# Mutating an antibody Fv against a Caudoviricetes minor tail protein

The target was a minor tail protein from Caudoviricetes, or possibly one domain of it.

Target sequence (residues written without a prefix): MSLEEVENTRMIRTEHGWIPEPELDPAWPDLVKLRWNAALIRDETGLSVTVHEANYSIGGVQQTGWYSVRLRYGMTSSVSVAHSYDSAWTYLNGIRAGAQAVQNQ

Starting Fv (heavy chain H: and light chain L:, each numbered sequentially): VH: EVQLVESGGGLIQPGGSLRLSCAASGLFIDDYDMHWVRQAPGKGLEWVSVLYDSGKTYYADSVKGRFTISRNNSKNTLYLQMNSLRAEDTAIYYCARDFGLGLDSWGQGTLVTVSS VL: DIQMTQSPSSVSASVGDRVTITCRASQGISNYLAWYQQKPGKAPQLLIYAASRLKSGVPPRFSGSGSGTDFTLTITSLQPEDFASYYCQQVNYGGPKTFGGGTKVEIK

This is the structural model for those sequences.
Amino acid sequence: MSLEEVENTRMIRTEHGWIPEPELDPAWPDLVKLRWNAALIRDETGLSVTVHEANYSIGGVQQTGWYSVRLRYGMTSSVSVAHSYDSAWTYLNGIRAGAQAVQNQ
Amino acid sequence: EVQLVESGGGLIQPGGSLRLSCAASGLFIDDYDMHWVRQAPGKGLEWVSVLYDSGKTYYADSVKGRFTISRNNSKNTLYLQMNSLRAEDTAIYYCARDFGLGLDSWGQGTLVTVSS
Amino acid sequence: DIQMTQSPSSVSASVGDRVTITCRASQGISNYLAWYQQKPGKAPQLLIYAASRLKSGVPPRFSGSGSGTDFTLTITSLQPEDFASYYCQQVNYGGPKTFGGGTKVEIK
Repeated sequence: MSLEEVENTRMIRTEHGWIPEPELDPAWPDLVKLRWNAALIRDETGLSVTVHEANYSIGGVQQTGWYSVRLRYGMTSSVSVAHSYDSAWTYLNGIRAGAQAVQNQ
Repeated sequence: EVQLVESGGGLIQPGGSLRLSCAASGLFIDDYDMHWVRQAPGKGLEWVSVLYDSGKTYYADSVKGRFTISRNNSKNTLYLQMNSLRAEDTAIYYCARDFGLGLDSWGQGTLVTVSS
Repeated sequence: DIQMTQSPSSVSASVGDRVTITCRASQGISNYLAWYQQKPGKAPQLLIYAASRLKSGVPPRFSGSGSGTDFTLTITSLQPEDFASYYCQQVNYGGPKTFGGGTKVEIK
């Protein structure tokens, strides 16, 4: 592993110490990257969070690159407004942080 | 608890048709990509089809044009319509949920036997 | 379609042994690889996703490694419940999700 590769490696905390976070393939579609983050949140917190392509239209033309985040609560759900990739990523991390704060109480 | 329950398997003659069902509970099938995977007796796993939550579908080459994956969200049920069945379609058919990076919930399977 | 070549097809081992199973993709799949365990008469169960991440509840004696085309599943100390068949699957987005041919781990 080159020095540049070491500097770009993200670390995550586990019960056994710090390990490298698996690097996302930059060629992955944005939806897949978001679903990766959502899957981590489900595994870490137990929340039923999923990511979907959003129905977002300008002038009747469906736009790509917009996402919604869905949370399920038993028989009901909430669905976020449409987010860009970066906004959806930040939104997911907020869900993670909020869930972890509650669980640590 | 997530549960997937397949049904609709049975004995059928070559050229016949069957529709398999997968009833889901503990998850909403429109939240996830859903798959059919089959396993011939004594053989390995063979991926058959996926229905993405968007509604897009993909099929293994061996079943294209003969099999159709679909869902009914109000019944929370996934389907596999199998037409023009052949002896080599004989298998246990599983439905499975794709959590994004793998199939983390599987049904018990339903046996389809295609024999003259 | 991406072909998955899995080896060995079978291995005979004793409790406590280290077992290594390999999977090779016919083209690069990054870390889009999952490993499954299947016991006789049962549905498969997910062990590992993203090549190296253990599914919740999977014992730490299981580990996965690899990226690109070459992947490995390792069981560091076989237990009686680990005698089963193991499958890799490429789960690359937007296409077929092919399985490897499987590896049967049998008691010696």

All structures and changes in binding were predicted computationally, and none was confirmed by measurement.

## Trial 1: H:F28T + H:D31N + L:Y32Q

Scoring of H:F28T + H:D31N + L:Y32Q placed its predicted binding below that of the template, the best design so far and here the starting Fv. In CDR-H1, H:F28 had rested against R72 and H:D31 had formed salt bridges with R70 and R72, two strand arginines. In CDR-L1, L:Y32 had covered W28 and V32. The variant gave up a charge and two aromatic rings and could not be placed reliably on the target, so the cost of each was unknown.

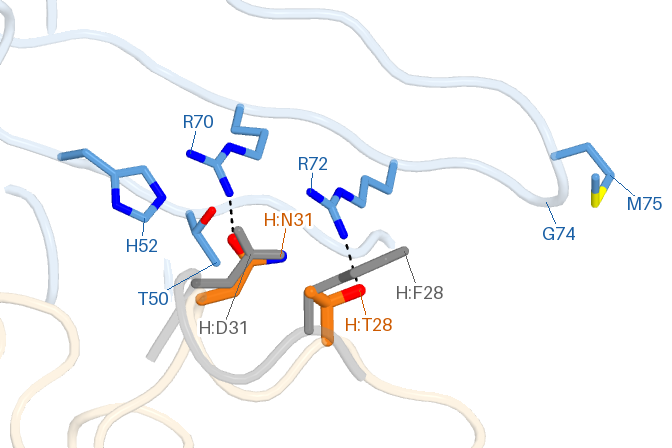
H:D31N and H:F28T near R70 and R72, with old side chains in gray, new ones in orange and target residues in blue. Throughout, dashed lines are the polar contacts of just the one model drawn; the discussion ignores those that don't recur across predictions.

## Trial 2: H:F28T + H:D33N

With H:F28T + H:D33N, predicted binding suffered. H:D33 had formed a salt bridge with R35 on a target helix. Asparagine has a similar shape but no charge, and threonine offers R72 less surface than phenylalanine. Either could have mattered, but no dependable pose emerged.

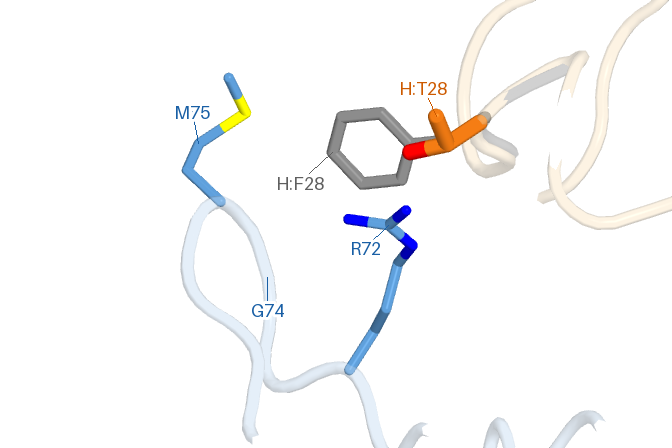
H:F28T beside R72, G74 and M75.

## Trial 3: H:D30F + H:D31A + H:D33Y

Relative to the template, H:D30F + H:D31A + H:D33Y greatly lowered the predicted affinity. These three CDR-H1 aspartates had paired with R72, with R70 and R72, and with R35, respectively. The variant's position was uncertain, but removing so much negative charge opposite arginines was a likely cause.

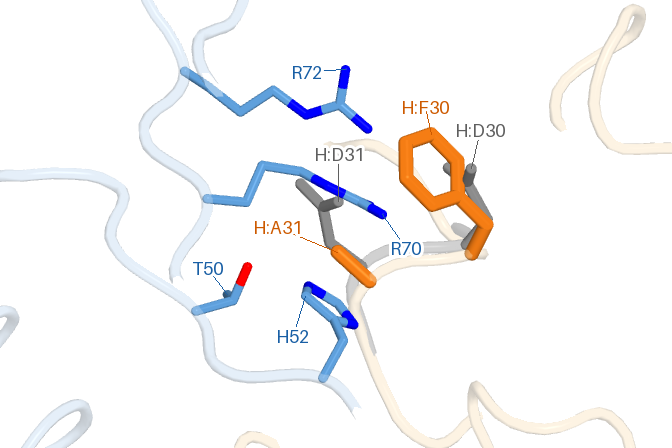
H:D30F and H:D31A near H52, R70 and R72, with the variant laid onto the template's pose.

## Trial 4: H:D31S

The binder bearing H:D31S was predicted to engage the target less tightly than the template did, and it yielded no trustworthy pose. This lone mutation isolated H:D31. Serine can form hydrogen bonds but is short and neutral, which suggested that R70 and R72 needed a carboxylate here.

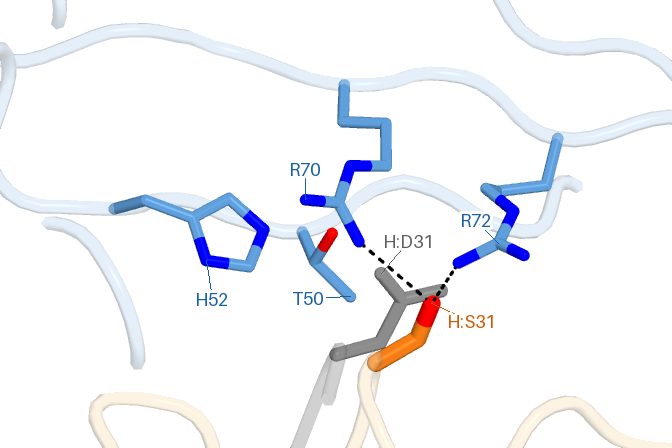
H:D31S facing T50, H52, R70 and R72.

## Trial 5: H:D31F + H:L101V + L:S30G

Modelling of H:D31F + H:L101V + L:S30G placed it far below the template. Besides losing the H:D31 charge, the variant shortened the CDR-H3 leucine that had lain against W36. It also removed the CDR-L1 hydroxyl of L:S30, which had hydrogen-bonded to D25. Without a reliable structure, these possible costs could not be separated.

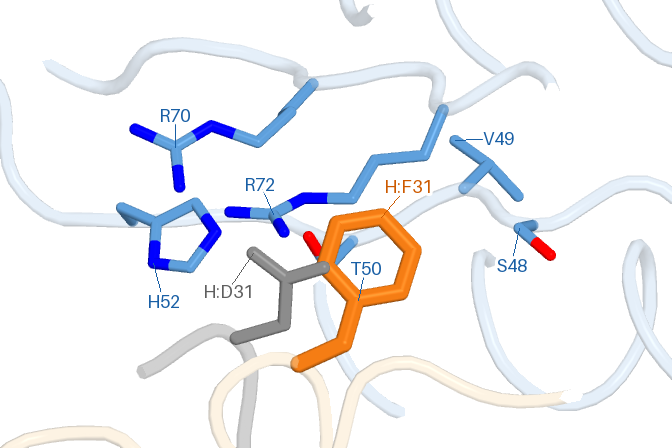
H:D31F near T50, H52, R70 and R72.

## Trial 6: H:Y32E

In the case of H:Y32E, computed binding suffered. The tyrosine had lain against T50, and the variant had no well-defined placement. Extra negative charge was apparently not useful everywhere in CDR-H1, and this position seemed to depend on tyrosine's particular fit.

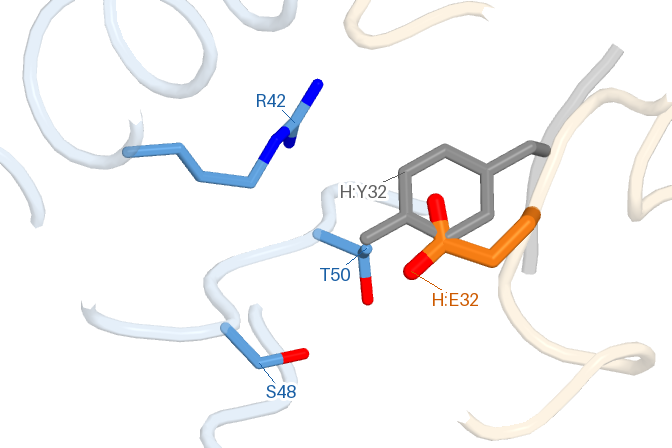
H:Y32E near R42, S48 and T50.

## Trial 7: H:Y32W + L:R53Q

For H:Y32W + L:R53Q, the expected affinity was sharply lowered. Tryptophan put a larger ring at the T50 contact, while glutamine shortened and neutralized a CDR-L2 side chain that had touched P22 and W36. The modelled complex was too uncertain to show which change was responsible.

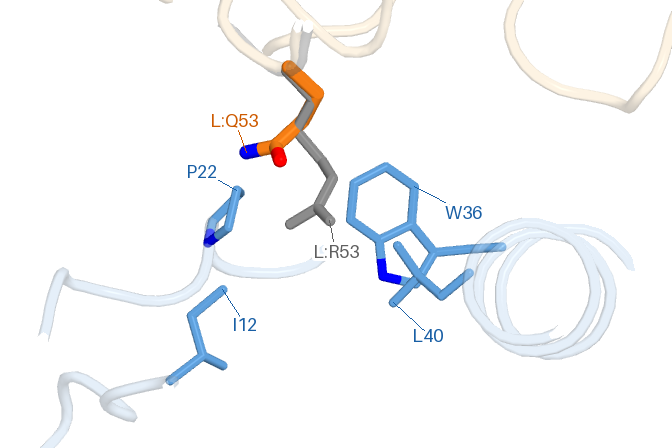
L:R53Q near P22, W36 and L40, with the variant laid onto the template's pose.

## Trial 8: H:D31P + H:D33S + H:F99Y

The binder carrying H:D31P + H:D33S + H:F99Y was predicted to hold the target less tightly than the template. In CDR-H3, H:F99 had contacted A39 and made a backbone hydrogen bond with R42. Tyrosine kept the ring, but two salt-bridging aspartates were gone and proline constrained CDR-H1. No pose was credible, and the tyrosine could not be judged separately.

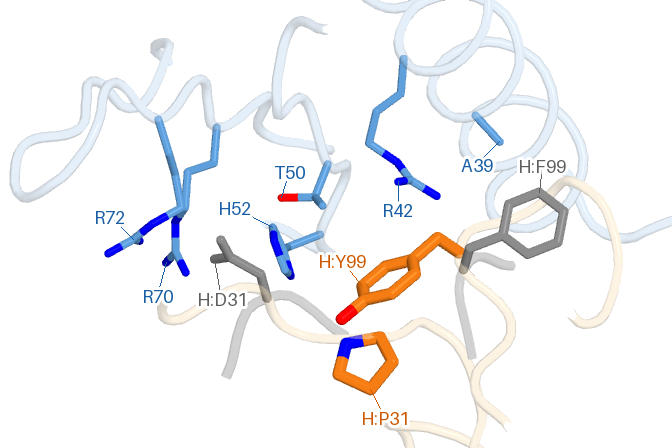
H:F99Y and H:D31P, with A39, R42, R70 and R72.

## Trial 9: H:D31V + H:F99Q

Scoring of H:D31V + H:F99Q put its predicted binding far below the template's. Valine could not pair with R70 and R72, and glutamine replaced the ring beside A39 with a flexible polar group. The binding geometry was unresolved, although the result agreed with every earlier replacement of H:D31.

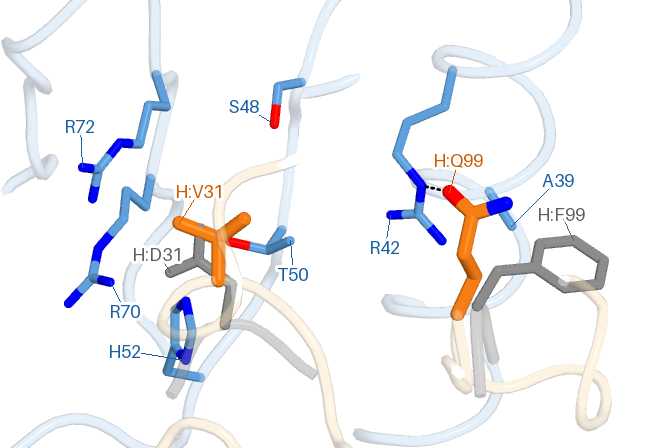
H:D31V and H:F99Q, with A39, R42, R70 and R72.

## Trial 10: L:Y32L

With L:Y32L, predicted binding improved, and this variant became the template. Leucine kept the tyrosine's contact with W28 but not that with V32. Elsewhere, L:R53 gained a salt bridge with E21 while approaching the like-charged R10, and both L:R53 and L:Y49 lost contact with W36. A smaller nonpolar side chain may have let the light chain settle more favorably, though these mixed changes did not clearly explain the gain.

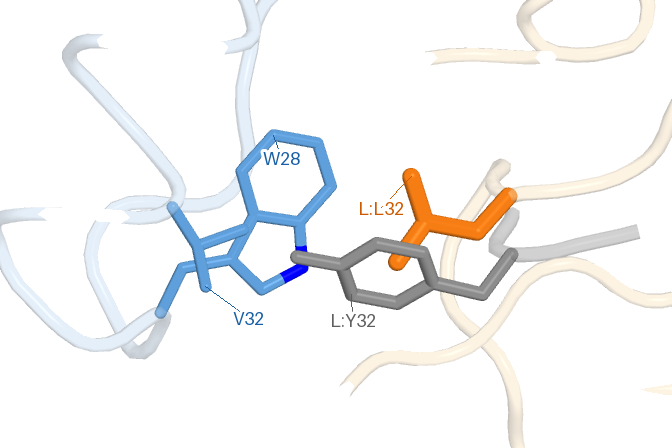
L:Y32L beside W28 and V32.

## Trial 11: H:Y32I + L:S30G

Relative to the new template, H:Y32I + L:S30G greatly lowered the computed affinity. H:Y32 had contacted R42 and T50, and L:S30 had hydrogen-bonded to both D25 and W28. Neither replacement maintained contact with the target, and the binder shifted. Losing a foothold on each chain probably outweighed any relief from L:R53 moving away from R10.

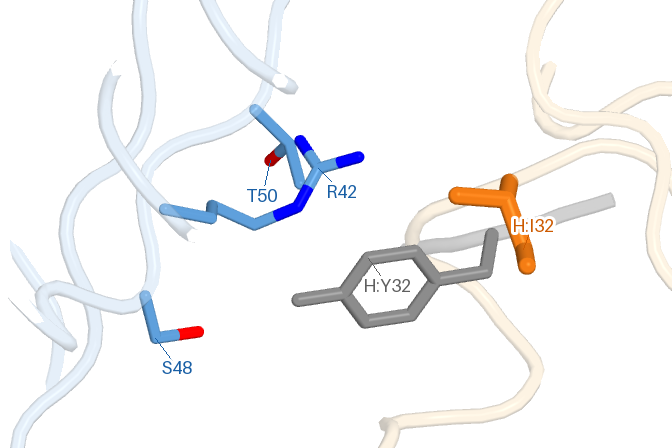
H:Y32I near R42, S48 and T50.

## Trial 12: H:F28Y + H:D33E + L:S30T

The binder bearing H:F28Y + H:D33E + L:S30T was predicted to engage the target more tightly, and it became the template. Each mutation preserved the character of its side chain. H:Y28 still lay against R72, and L:T30 still contacted D25 and W28, hydrogen-bonding only to the latter. H:E33 merely grazed R35 where aspartate had formed a salt bridge, and H:D30 lost its bridge to R72. L:R53 was no longer close to R10, which may have eased repulsion, but the contacts did not account well for the improvement or single out a mutation.

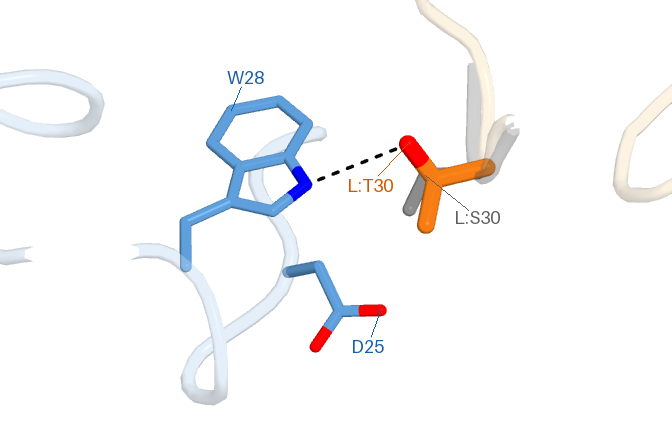
L:S30T beside D25 and W28.

## Trial 13: L:T30Y

Modelling of L:T30Y placed it below the template. Tyrosine touched A27 in place of D25 and W28, giving up threonine's hydrogen bond. L:N31 exchanged its bond to the E23 backbone for one to W28, and contacts with A39 and L40 disappeared. Although H:D30 regained its bridge to R72, the large ring seemed to suit this target loop less well than a small hydroxyl-bearing residue.

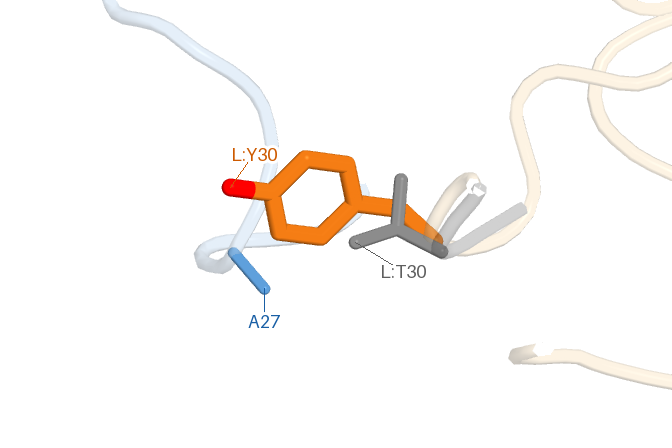
L:T30Y beside A27, with the template laid onto the new pose.

## Trial 14: L:N31V + L:Y93F

With L:N31V + L:Y93F, predicted binding was essentially unaffected, and the template was retained. In CDR-L1, valine lost asparagine's hydrogen bond to the E23 backbone but kept W28 and reached W36, as did L:A50. Added nonpolar contact may have offset the lost bond. In CDR-L3, phenylalanine preserved the contacts with W28, P29 and V32, suggesting that the tyrosine hydroxyl contributed little.

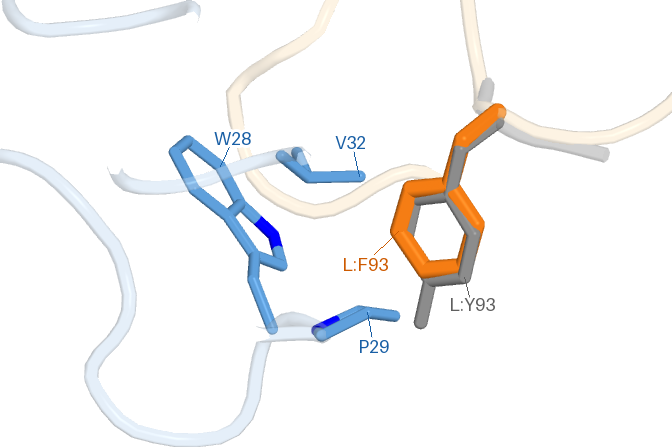
L:Y93F against W28, P29 and V32.

## Trial 15: L:L32F + L:Y49N

For L:L32F + L:Y49N, the predicted affinity was lowered. Phenylalanine added V32 to the W28 contact. At framework position L:49, asparagine touched W36 but lost tyrosine's contacts with L40 and D43, including a hydrogen bond to D43. Both H:F99 and H:L101 left A39, despite gains elsewhere. The preference for leucine over a ring at L:32 echoed trial 10, but the framework mutation could equally have caused the decline.

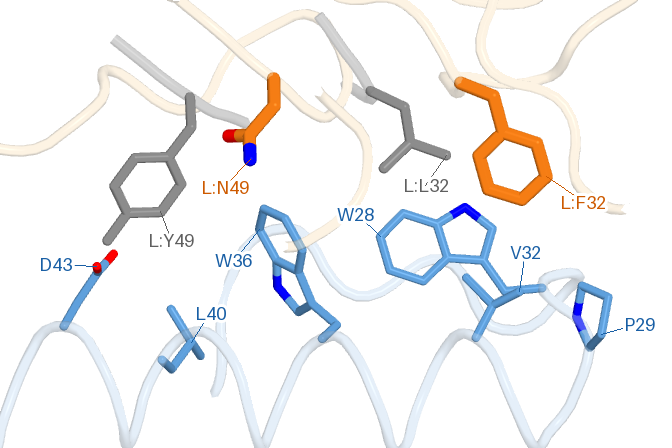
L:Y49N and L:L32F, with W28, V32, W36, L40 and D43.

## Trial 16: L:N31S + L:R53M

The binder carrying L:N31S + L:R53M was predicted to grip the target more tightly, and it became the template. Its pose shifted. Serine replaced the bond to the E23 backbone with hydrogen bonds to D25 and W28. Methionine surrendered arginine's salt bridges with E23 and E44 and its contact with L40, and lay against P22, E23 and W36, a largely nonpolar surface suited to a flexible, uncharged chain. Across the interface, H:Y28 gained a hydrogen bond to the G74 backbone and H:D30 regained R72, while a few contacts lapsed. The benefit probably came from this overall reseating and could not be assigned to either mutation.

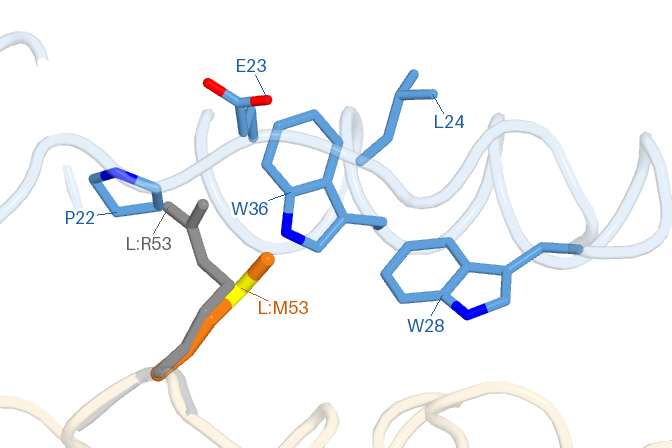
L:R53M near P22, E23, W28 and W36, with the previous template laid onto the new pose.

## Trial 17: H:D30A + L:S31Y

Scoring of H:D30A + L:S31Y put its expected binding far below the template's. H:D30 had bridged to R70 and R72, whereas alanine only brushed H52 and R70. L:Y31 still touched D25 and W28 but made none of serine's hydrogen bonds. The simultaneous loss of polar interactions on both chains was the likely explanation.

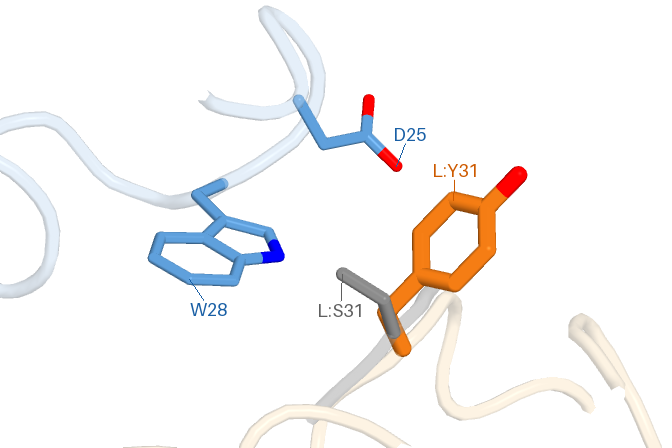
L:S31Y beside D25 and W28.

## Trial 18: H:D53P + H:L101D

With H:D53P + H:L101D, predicted binding suffered severely, and no reliable complex was obtained. In CDR-H2, H:D53 had formed a salt bridge with R35 and a hydrogen bond with H52, neither of which a proline side chain can supply. H:L101 had lain against W28 and W36, where burying a carboxylate would probably be costly.

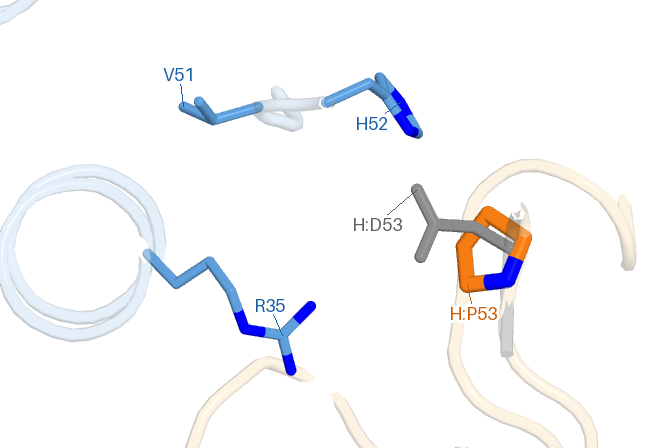
H:D53P near R35, V51 and H52.

## The final design

The best design was that of trial 16, which carried H:F28Y + H:D33E + L:S30T + L:N31S + L:Y32L + L:R53M. It was predicted to bind far better than the starting Fv, with a confidently modelled interface.

Final sequence: VH: EVQLVESGGGLIQPGGSLRLSCAASGLYIDDYEMHWVRQAPGKGLEWVSVLYDSGKTYYADSVKGRFTISRNNSKNTLYLQMNSLRAEDTAIYYCARDFGLGLDSWGQGTLVTVSS VL: DIQMTQSPSSVSASVGDRVTITCRASQGITSLLAWYQQKPGKAPQLLIYAASMLKSGVPPRFSGSGSGTDFTLTITSLQPEDFASYYCQQVNYGGPKTFGGGTKVEIK

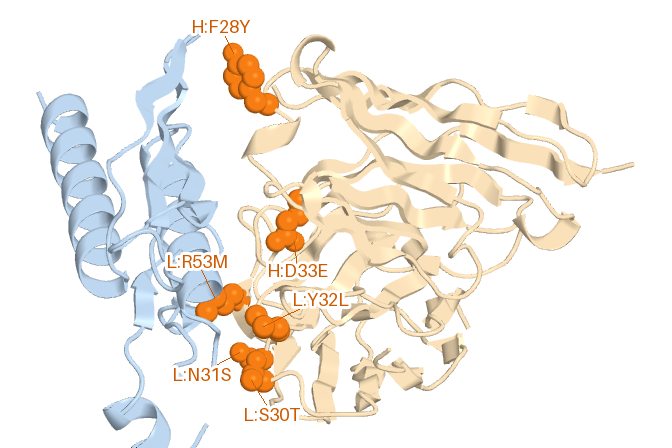
The final complex, with the target in pale blue, the binder in pale orange and side chains that differ from the start as orange spheres.

## What the target wanted from a binder

On the heavy chain, the predictions favored acidic side chains opposite the target's arginines. H:D30 and H:D31 paired with R70 and R72, while H:E33 and H:D53 formed salt bridges with R35 in the final model. Only H:D31 was tested alone. Aromatic residues completed this face, with H:Y28 at R72, H:Y32 at T50 and H:F99 at A39.

Around W28 and W36, the predictions favored nonpolar side chains of moderate size, namely H:L101, L:L32 and L:M53, with a ring at L:93 against V32. The loop from D25 to W28 was best matched by the small hydroxyl-bearing L:T30 and L:S31, although a design with valine at L:31 matched one with asparagine.

The predictions argued against neutralizing the heavy-chain acids, replacing H:Y32, placing glycine at L:30, or placing tyrosine at L:30 or L:31. A charge at H:101 also appeared unfavorable. Most of these mutations were made in combination, so the firmest warnings concerned H:D31S, H:Y32E and L:T30Y, each of which weakened predicted binding on its own.